Side-chain swaps in an antibody Fv against a Thiothrix YD repeat-containing protein

An arginine stands at the end of a short strand, just before the chain turns through a glycine and a threonine. This turn and the neighboring strands form the site on the target, a YD repeat-containing protein from Thiothrix, of which the sequence here may be one domain. The binder is an antibody Fv. All structures and outcomes below are model predictions, untested by experiment.

Target sequence: MAISKAVQRGTLIYIYDQNGEAVTSISAPSRLPTDGLKAYNAQSISVQKGALLYNYDKQGRQTGITPMGQQH

Starting design: VH: QVQLVQSGAEVKKPGASVKVSCKASGYTFPADTNNWVRQAPGQGLEWMGWILPNNGDTNYAQKVQGRVTMTADTSTSTAYMDLRSLRSDDTAVYYCARLVVIDRDDPVTMIDVWGQGTTVTVSS VL: DIVMTQTPLSLSVTPGQPASISCKSSQSLVDINGFDLLYWYLQKPGQPPQLLIYEASNRASGVPDRFSGSGSGTDFTLKISRVEAEDVGIYYCMQEVDLPYTFGQGTKVEIK

Backbone model:
């Protein structure tokens, strides 16, 4: 399965497969205007939550966290 | 047509636990969340939390954090809400409700289907 | 938490007359994609809530066209153009833009 798109609506990011079906979602509280979905490709999704960038795989499982201030 | 059917009413003493079930019949989407909302007698609606059945992820309201566990069994299409250390102010009707995304080209989200409610009474 | 404030908290309406309910949020309900994630529910006596309006202005399936929603950002309105006996109950606004999801206090609508 490859991520064909990721779409945020409110507090959830929906992950779509190559058949166009929403196959899972991940939590994405939008407490700040900068919070939320930042990027995705066929294998991963990046979500900003405050000062942290959370990374997820195509099954919606968290794979890492990067402080925004360290890389940006 | 999706229906959410909840387990029956419960009477509990303070300090006990209650586990409410919510079975979906009909079609469910794998990206849906199952939400729990309660309503104390004569009061408004209070969101308690959600579970994503497909991966088990949860988010709980701060007021019940530490006392609630939400689980799901996708093989039976059933979600559960377990509330522990019950107090008299936990007396309420507990609803499960489905948050769904529809329309893949123009996604729309909504809590569209509610269970019938489960009355939990906590008294000494 | 986003505070949702409804006014009035109670309405007594002559049948066939209009009704209007205001919902104000403590923060913008516009999500990252520009949608107002504001919802209206009716809870009839003895029943679970039922969805009336999604994303501020869209009627849910089966909802009569006498119900309409409007507003954006932090100020929203539900209107009933001609109140009928079956419209009796408690109306709630609810937001889905941030956790925890929160409801207004409710507006009780009754026929006088």
């Amino acid at each position: 399965m490859a991520i064909s798109k990721a779409v945020q609506r409110g507090t959830l990011i929906y992950i779509y497969d190559q058949n166009g079906e929403a196959v899972t979602s991940i939590s994405a509280p939008s407490r700040l205007p900068t919070d939320g979905l930042k990027a995705y490709n066929a294998q991963s999704i990046s979500v900003q939550k405050g000062a942290l960038l959370y990374n997820y795989d195509k099954q919606g499982r968290q794979t890492g966290i990067t402080p925004m201030g360290q890389q940006h | 047509q999706v229906q959410l059917v909840q387990s029956g009413a419960e009477v509990k003493k303070p300090g006990a636990s209650v586990k409410v079930s919510c079975k979906a019949s009909g079609y469910t989407f794998p990206a849906d969340t199952n939400n729990w909302v309660r309503q104390a007698p004569g009061q408004g609606l209070e969101w308690m939390g959600w579970i994503l059945p497909n991966n088990g992820d949860t988010n709980y309201a701060q007021k019940v954090q530490g006392r609630v566990t939400m689980t799901a069994d996708t093989s039976t299409s059933t979600a559960y809400m377990d509330l522990r250390s019950l107090r008299s102010d936990d007396t309420a009707v507990y609803y499960c409700a489905r948050l769904v995304v529809i329309d893949r080209d123009d996604p729309v989200t909504m809590i569209d289907v509610w269970g019938q409610g489960t009355t939990v009474t906590v008294s000494s | 938490d986003i505070v949702m404030t409804q006014t009035p908290l109670s309405l007594s309406v002559t049948p066939g007359q209009p009704a209007s309910i205001s919902c104000k949020s403590s923060q913008s309900l516009v999500d990252i994609n520009g949608f107002d994630l504001l919802y209206w529910y009716l809870q009839k006596p003895g029943q679970p809530p039922q969805l009336l309006i999604y994303e501020a202005s869209n009627r849910a399936s089966g909802v009569p066209d006498r119900f309409s929603g409007s507003g954006s950002g932090t100020d929203f309105t539900l209107k009933i153009s001609r109140v009928e006996a079956e419209d009796v109950g408690i109306y709630y606004c609810m937001q889905e833009v941030d956790l925890p999801y929160t409801f207004g206090q409710g507006t009780k609508v009754e026929i006088k």

Numbering is sequential along each chain. Binder residues are marked VH or VL. At the start, VH lies across the target's strands, meeting Leu12, Tyr14 and the stretch from Ala22 to Ser25, while VL gathers around target Gln8 to Thr11. Each trial is made on the running best.

Trial 1 is VH Leu99→Ala in CDR-H3, where the leucine only grazes target Leu12 and Tyr14. Relative to the running best, the variant probably binds the same. Alanine makes no steady contact, and the loop trades a few interactions: VH Pro107 meets target Tyr14, while VH Thr109 leaves target Arg9. The leucine seems to contribute little here, and it stays.

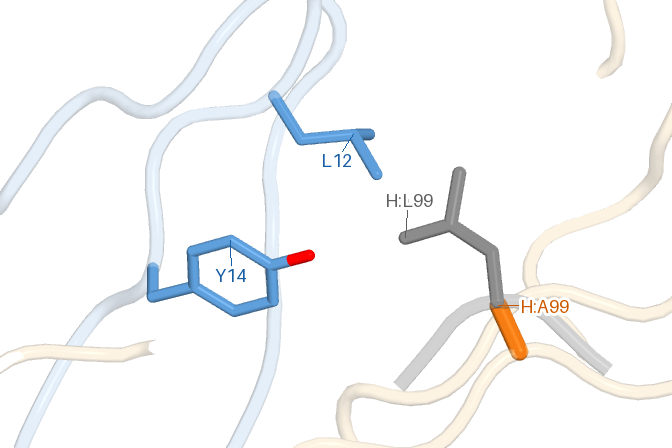
VH Leu99→Ala near target Leu12 and Tyr14, with the old side chain gray, the new one orange and target residues blue. Dashes in these pictures mark polar contacts in a single prediction; the text follows the consensus of the predictions, so the two can differ.

Trial 2 is VH Trp50→Thr in CDR-H2, whose indole rests against target Thr11 and Leu12. The swap produces no net change in predicted binding and is dropped. Threonine loses those contacts, but VH Leu99 now meets target Leu12, VH Leu52 meets target Ile26, and VH Asn55 hydrogen-bonds to the backbone of target Ser25. These neighbors may make up for the missing ring.

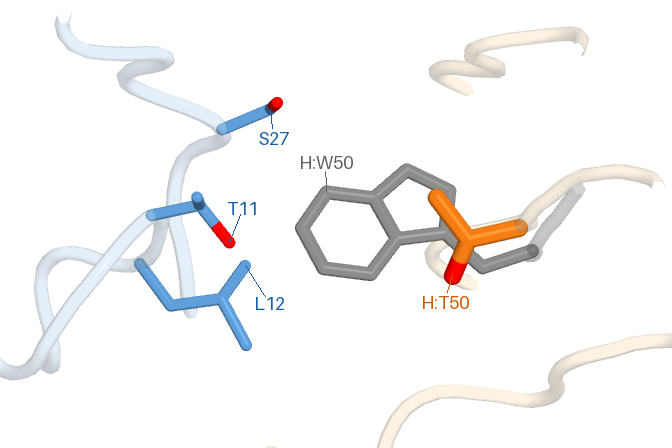
VH Trp50→Thr with target Thr11, Leu12 and Ser27.

Trial 3 is VL Tyr101→Asn in CDR-L3, where the tyrosine hydrogen-bonds to target Thr11. The predicted verdict is an impaired binder, so tyrosine stays. The variant cannot be placed on the target with confidence, leaving its contacts unknown. Asparagine can also form hydrogen bonds, but plausibly lacks the reach and bulk needed beside the turn.

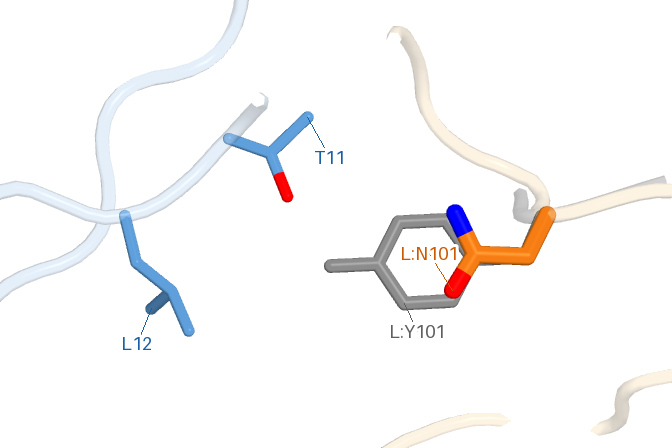
VL Tyr101→Asn with target Thr11 and Leu12.

Trial 4 is VH Leu52→Ile in CDR-H2, where the leucine lies against target Ser25. This is likely a better binder, and it becomes the running best. Isoleucine contacts target Ile26, VH Asn55 bonds to the backbone of target Ser25, and VH Leu99 closes on target Leu12. Moving the branch nearer the backbone may fit this strand better, although similar contacts appeared in trial 2 without a net gain.

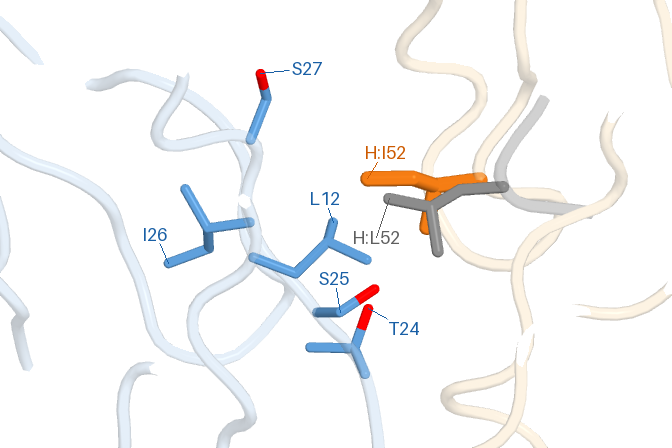
VH Leu52→Ile with target Leu12 and Thr24 to Ser27.

Trial 5 is VL Asn33→Thr in CDR-L1, where the asparagine hydrogen-bonds to the backbone of target Gln8. The variant probably binds as well as the running best, which is unchanged. Threonine bonds to target Arg9 instead, VH Trp50 picks up target Thr11, and VH Arg104 slips off target Gly20. One polar contact apparently substitutes for another.

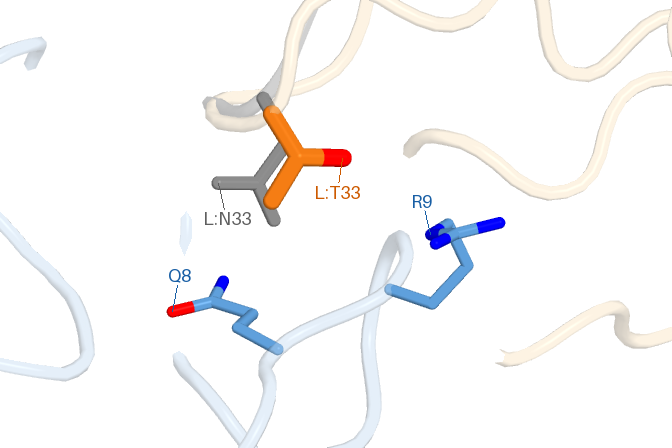
VL Asn33→Thr with target Gln8 and Arg9.

Trial 6 is VH Leu99→Gln, at a leucine that now sits against target Leu12. The swap produces a gain in predicted binding and is carried forward. Glutamine keeps that contact. VH Thr109 gains a hydrogen bond to target Tyr14, VH Arg104 bonds to the backbone of target Asn19, and VH Trp50 meets target Thr11, while VH Thr33 loosens from target Leu12. Since alanine was tolerated earlier, hydrophobic bulk seems unnecessary, and the amide may help by settling CDR-H3.

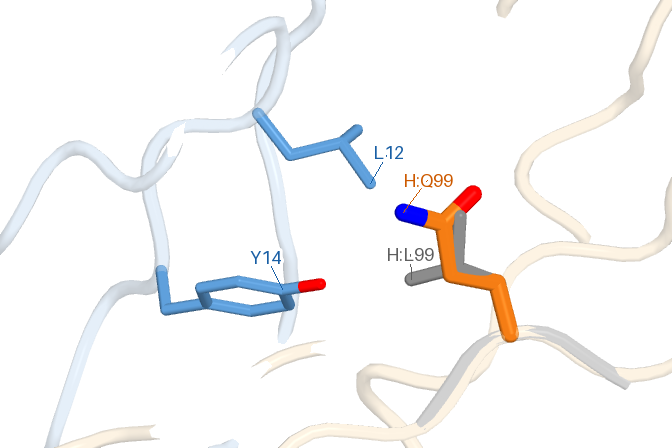
VH Leu99→Gln with target Leu12 and Tyr14.

Trial 7 is VH Asp57→Asn in CDR-H2, where the aspartate just brushes target Ser27. The modelled verdict is an equivalent binder, and the swap is not kept. Asparagine bonds to the backbone of target Gly60, but VH Asn54 and VL Asp98 lose their bonds to the backbone at target Val23 and Ser30, respectively. The gain and losses may cancel.

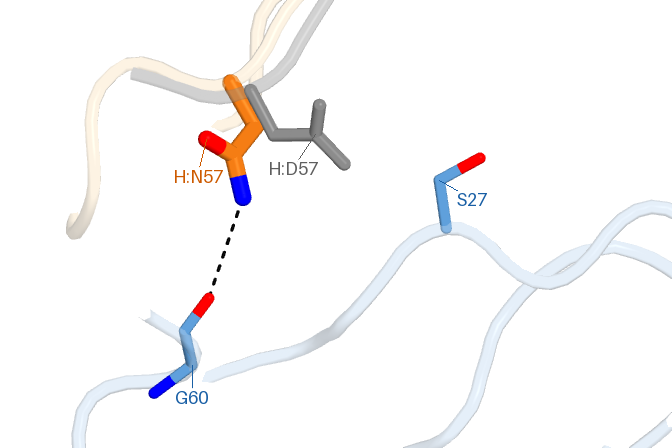
VH Asp57→Asn with target Ser27 and Gly60.

Trial 8 is VL Asp98→Asn in CDR-L3, where the aspartate hydrogen-bonds to the backbone of target Ser30. The variant is likely on par with the running best, so aspartate stays. Asparagine keeps the bond and nestles against the serine, and VH Asp57 bonds to target Ser27. The contact evidently does not need a negative charge.

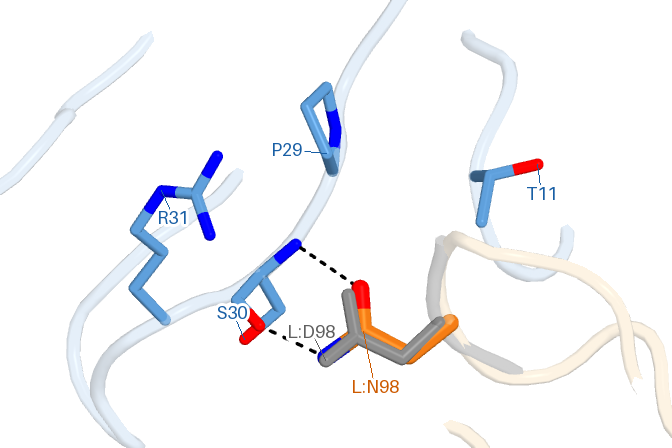
VL Asp98→Asn with target Thr11, Pro29, Ser30 and Arg31.

Trial 9 is VH Asp105→Arg in CDR-H3, where the aspartate has only slight contact with target Lys5. The variant probably binds the same and is set aside. Arginine finds no lasting partner. A charge reversal near a lysine could be costly, so the tie suggests that this side chain mostly faces solvent.

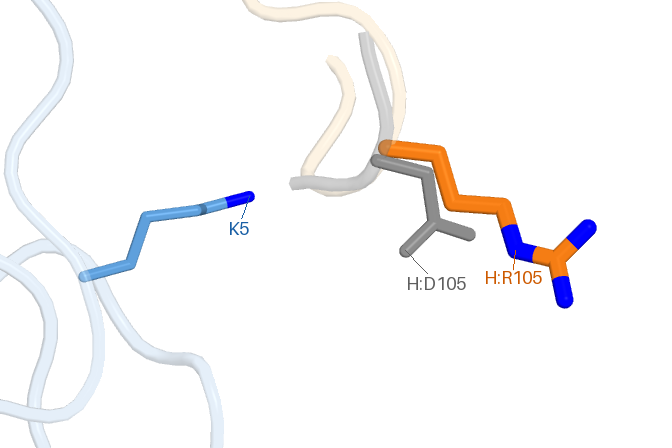
VH Asp105→Arg with target Lys5.

Trial 10 is VH Thr33→Ile in CDR-H1, where the threonine lightly touches target Leu12 and Ser25. The swap produces a large loss in predicted binding and is discarded. Isoleucine does contact target Leu12, but the backbone of VH Ala31 loses its hydrogen bond to target Ser25, and VL Asp98 loses its bond to target Ser30. A larger side chain with no hydroxyl may crowd a tight, partly polar spot.

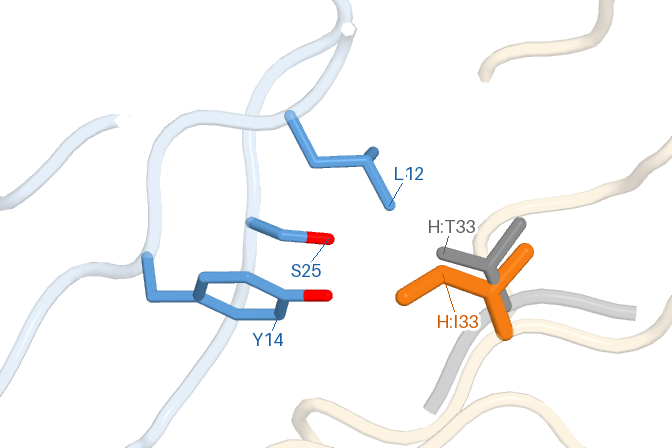
VH Thr33→Ile with target Leu12, Tyr14 and Ser25.

Trial 11 combines VH Thr109→Arg with VL Asp31→Tyr, VL Leu37→Gly and VL Leu99→Ala. VH Thr109 touches target Arg9 and bonds to target Tyr14, and VL Asp31 bonds to the backbone of target Gly10. VL Leu37 skims target Arg9 and Gly10, and VL Leu99 leans on target Thr11. The predicted verdict is a severely impaired binder, and none of the swaps is kept. No reliable arrangement of the complex emerges. Placing arginine beside target Arg9 while stripping leucines from around the turn could explain this, but no single swap can be blamed.

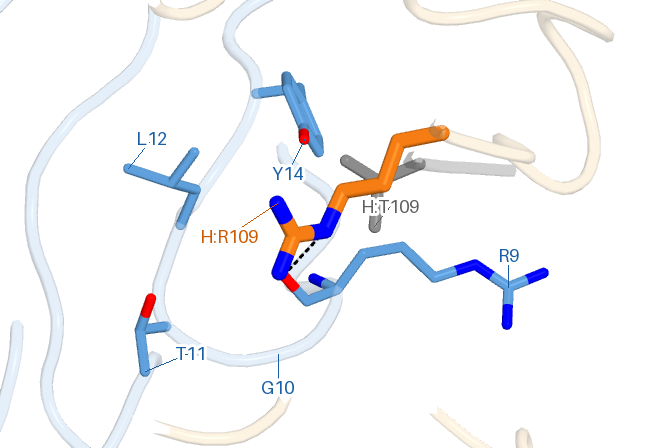
VH Thr109→Arg with target Arg9 to Leu12 and Tyr14.

Trial 12 combines VH Ile52→Phe, VH Asp57→Ser, VH Arg104→Ile and VL Glu96→Arg. VH Ile52 now touches target Ser27, which VH Asp57 brushes, and VL Glu96 grazes target Gly10 and Thr11. VH Arg104 has a salt bridge to target Glu21, contact with Gly20, and hydrogen bonds involving backbone at target Lys5 and Asn19. This is likely a far poorer binder than the running best, which stands. Its placement is again too uncertain to read. Lost CDR-H3 contacts, crowding by phenylalanine and added positive charge near the turn are all possible causes.

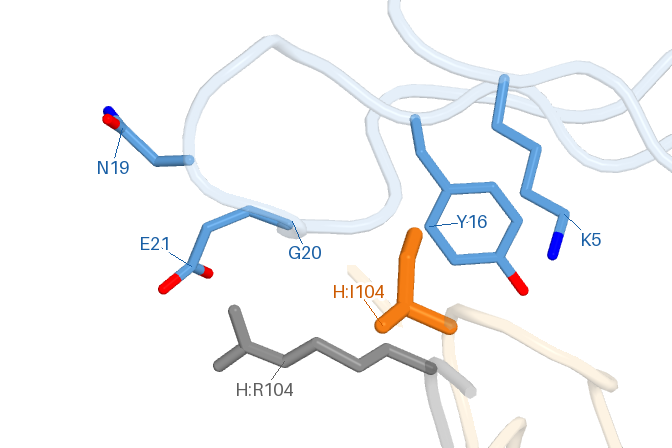
VH Arg104→Ile with target Lys5, Tyr16, Asn19, Gly20 and Glu21.

Trial 13 is VL Glu96→Met in CDR-L3, at that glutamate on the margin of target Gly10 and Thr11. The variant probably binds the same, and glutamate stays. Methionine is just as peripheral, and VL Asp98 merely shifts its bond from the backbone of target Ser30 to the side chain. The acid at VL position 96 appears dispensable.

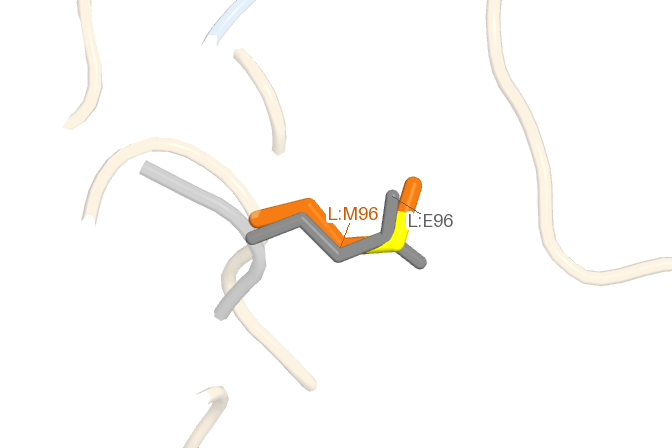
VL Glu96→Met, with no target residue close enough to be drawn.

Trial 14 combines VH Asp103→Gly, VH Arg104→Tyr, VH Asp105→Arg and VL Asp31→Glu. VH Asp103 has no steady contact, VH Arg104 spans target Lys5 and Asn19 to Glu21, VH Asp105 grazes target Lys5, and VL Asp31 bonds to the backbone of target Gly10. Together the swaps produce a gain in predicted binding, and all are carried forward.

The backbone of VH Gly103 now bonds to target Tyr16. VH Tyr104 gives up the salt bridge but keeps the backbone bond to target Lys5, bonds to target Ser4, and lies against target Lys5, Tyr16 and Gly20. VL Glu31 keeps its bond and adds contact with target Arg9 and Gly10, while CDR-H1 loses some contact around target Ala22 to Thr24. Glycine's flexibility may let the ring settle, but the credit belongs to the set. VH Arg105, neutral alone, remains marginal.

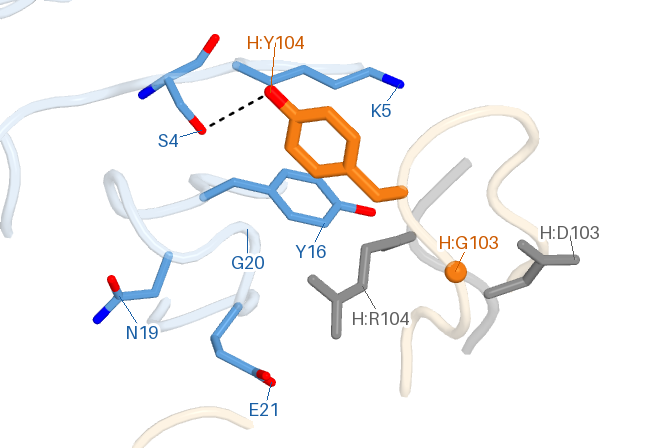
VH Arg104→Tyr and VH Asp103→Gly with target Ser4, Lys5, Tyr16, Asn19, Gly20 and Glu21.

Trial 15 combines VH Thr33→Ser, VH Tyr104→Asp, VH Arg105→Pro and VL Glu96→Gln. VH Thr33 now hydrogen-bonds to target Ser25, VH Tyr104 holds the contacts just described, and the other two only skirt target Lys5 and the turn, respectively. The modelled verdict is a much impaired binder, and the set is dropped. VH Asp104 forms a salt bridge with target Lys5, but the ring's contacts vanish, as does the bond from VH Gly103 to target Tyr16. VH Ser33 loses the bond to target Ser25, VH Pro105 makes no steady contact, and VL Gln96 stays peripheral. The salt bridge seemingly cannot offset these losses, and proline may also distort the loop.

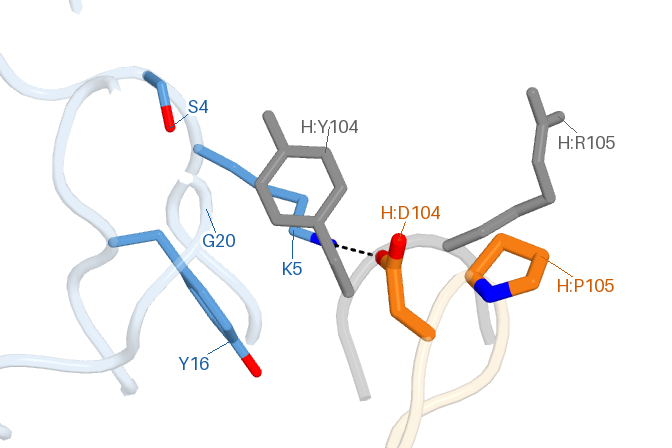
VH Tyr104→Asp and VH Arg105→Pro with target Ser4, Lys5, Tyr16 and Gly20.

The overall best is the design from trial 14, predicted with a confident interface and expected to bind far better than the start. It carries VH Leu52→Ile, Leu99→Gln, Asp103→Gly, Arg104→Tyr and Asp105→Arg, plus VL Asp31→Glu.

Final design: VH: QVQLVQSGAEVKKPGASVKVSCKASGYTFPADTNNWVRQAPGQGLEWMGWIIPNNGDTNYAQKVQGRVTMTADTSTSTAYMDLRSLRSDDTAVYYCARQVVIGYRDPVTMIDVWGQGTTVTVSS VL: DIVMTQTPLSLSVTPGQPASISCKSSQSLVEINGFDLLYWYLQKPGQPPQLLIYEASNRASGVPDRFSGSGSGTDFTLKISRVEAEDVGIYYCMQEVDLPYTFGQGTKVEIK

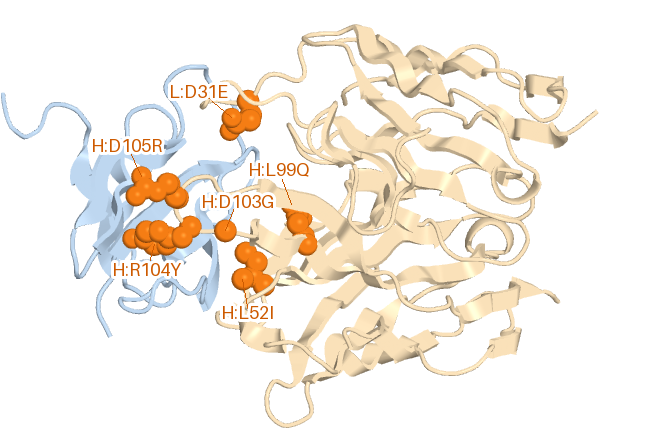
The final complex, with the target pale blue, the binder pale orange and side chains that differ from the start as orange spheres.

At the target's turn, Gln8 to Thr11, the predictions favor a long hydrogen-bonding aromatic at VL 101, with VL Glu31, Ile32, Asn33, Phe35 and Leu99 surrounding the bend. On the strands they favor isoleucine at VH 52 against target Ser25 and Ile26, glutamine at VH 99 over target Leu12, and a small polar threonine at VH 33. VH Val101 and Thr109 cover target Tyr14. Toward target Lys5 and Tyr16 they favor VH Gly103 and Tyr104, though these were tried only within a set.

VH 50, 57 and 105 and VL 33, 96 and 98 each tolerate the single swap tried. The predictions argue against shortening VL Tyr101 or adding hydrophobic bulk at VH 33. Less certainly, since the evidence comes from combined swaps, they argue against new positive charge near target Arg9 and against trading the ring at VH 104 for a salt bridge.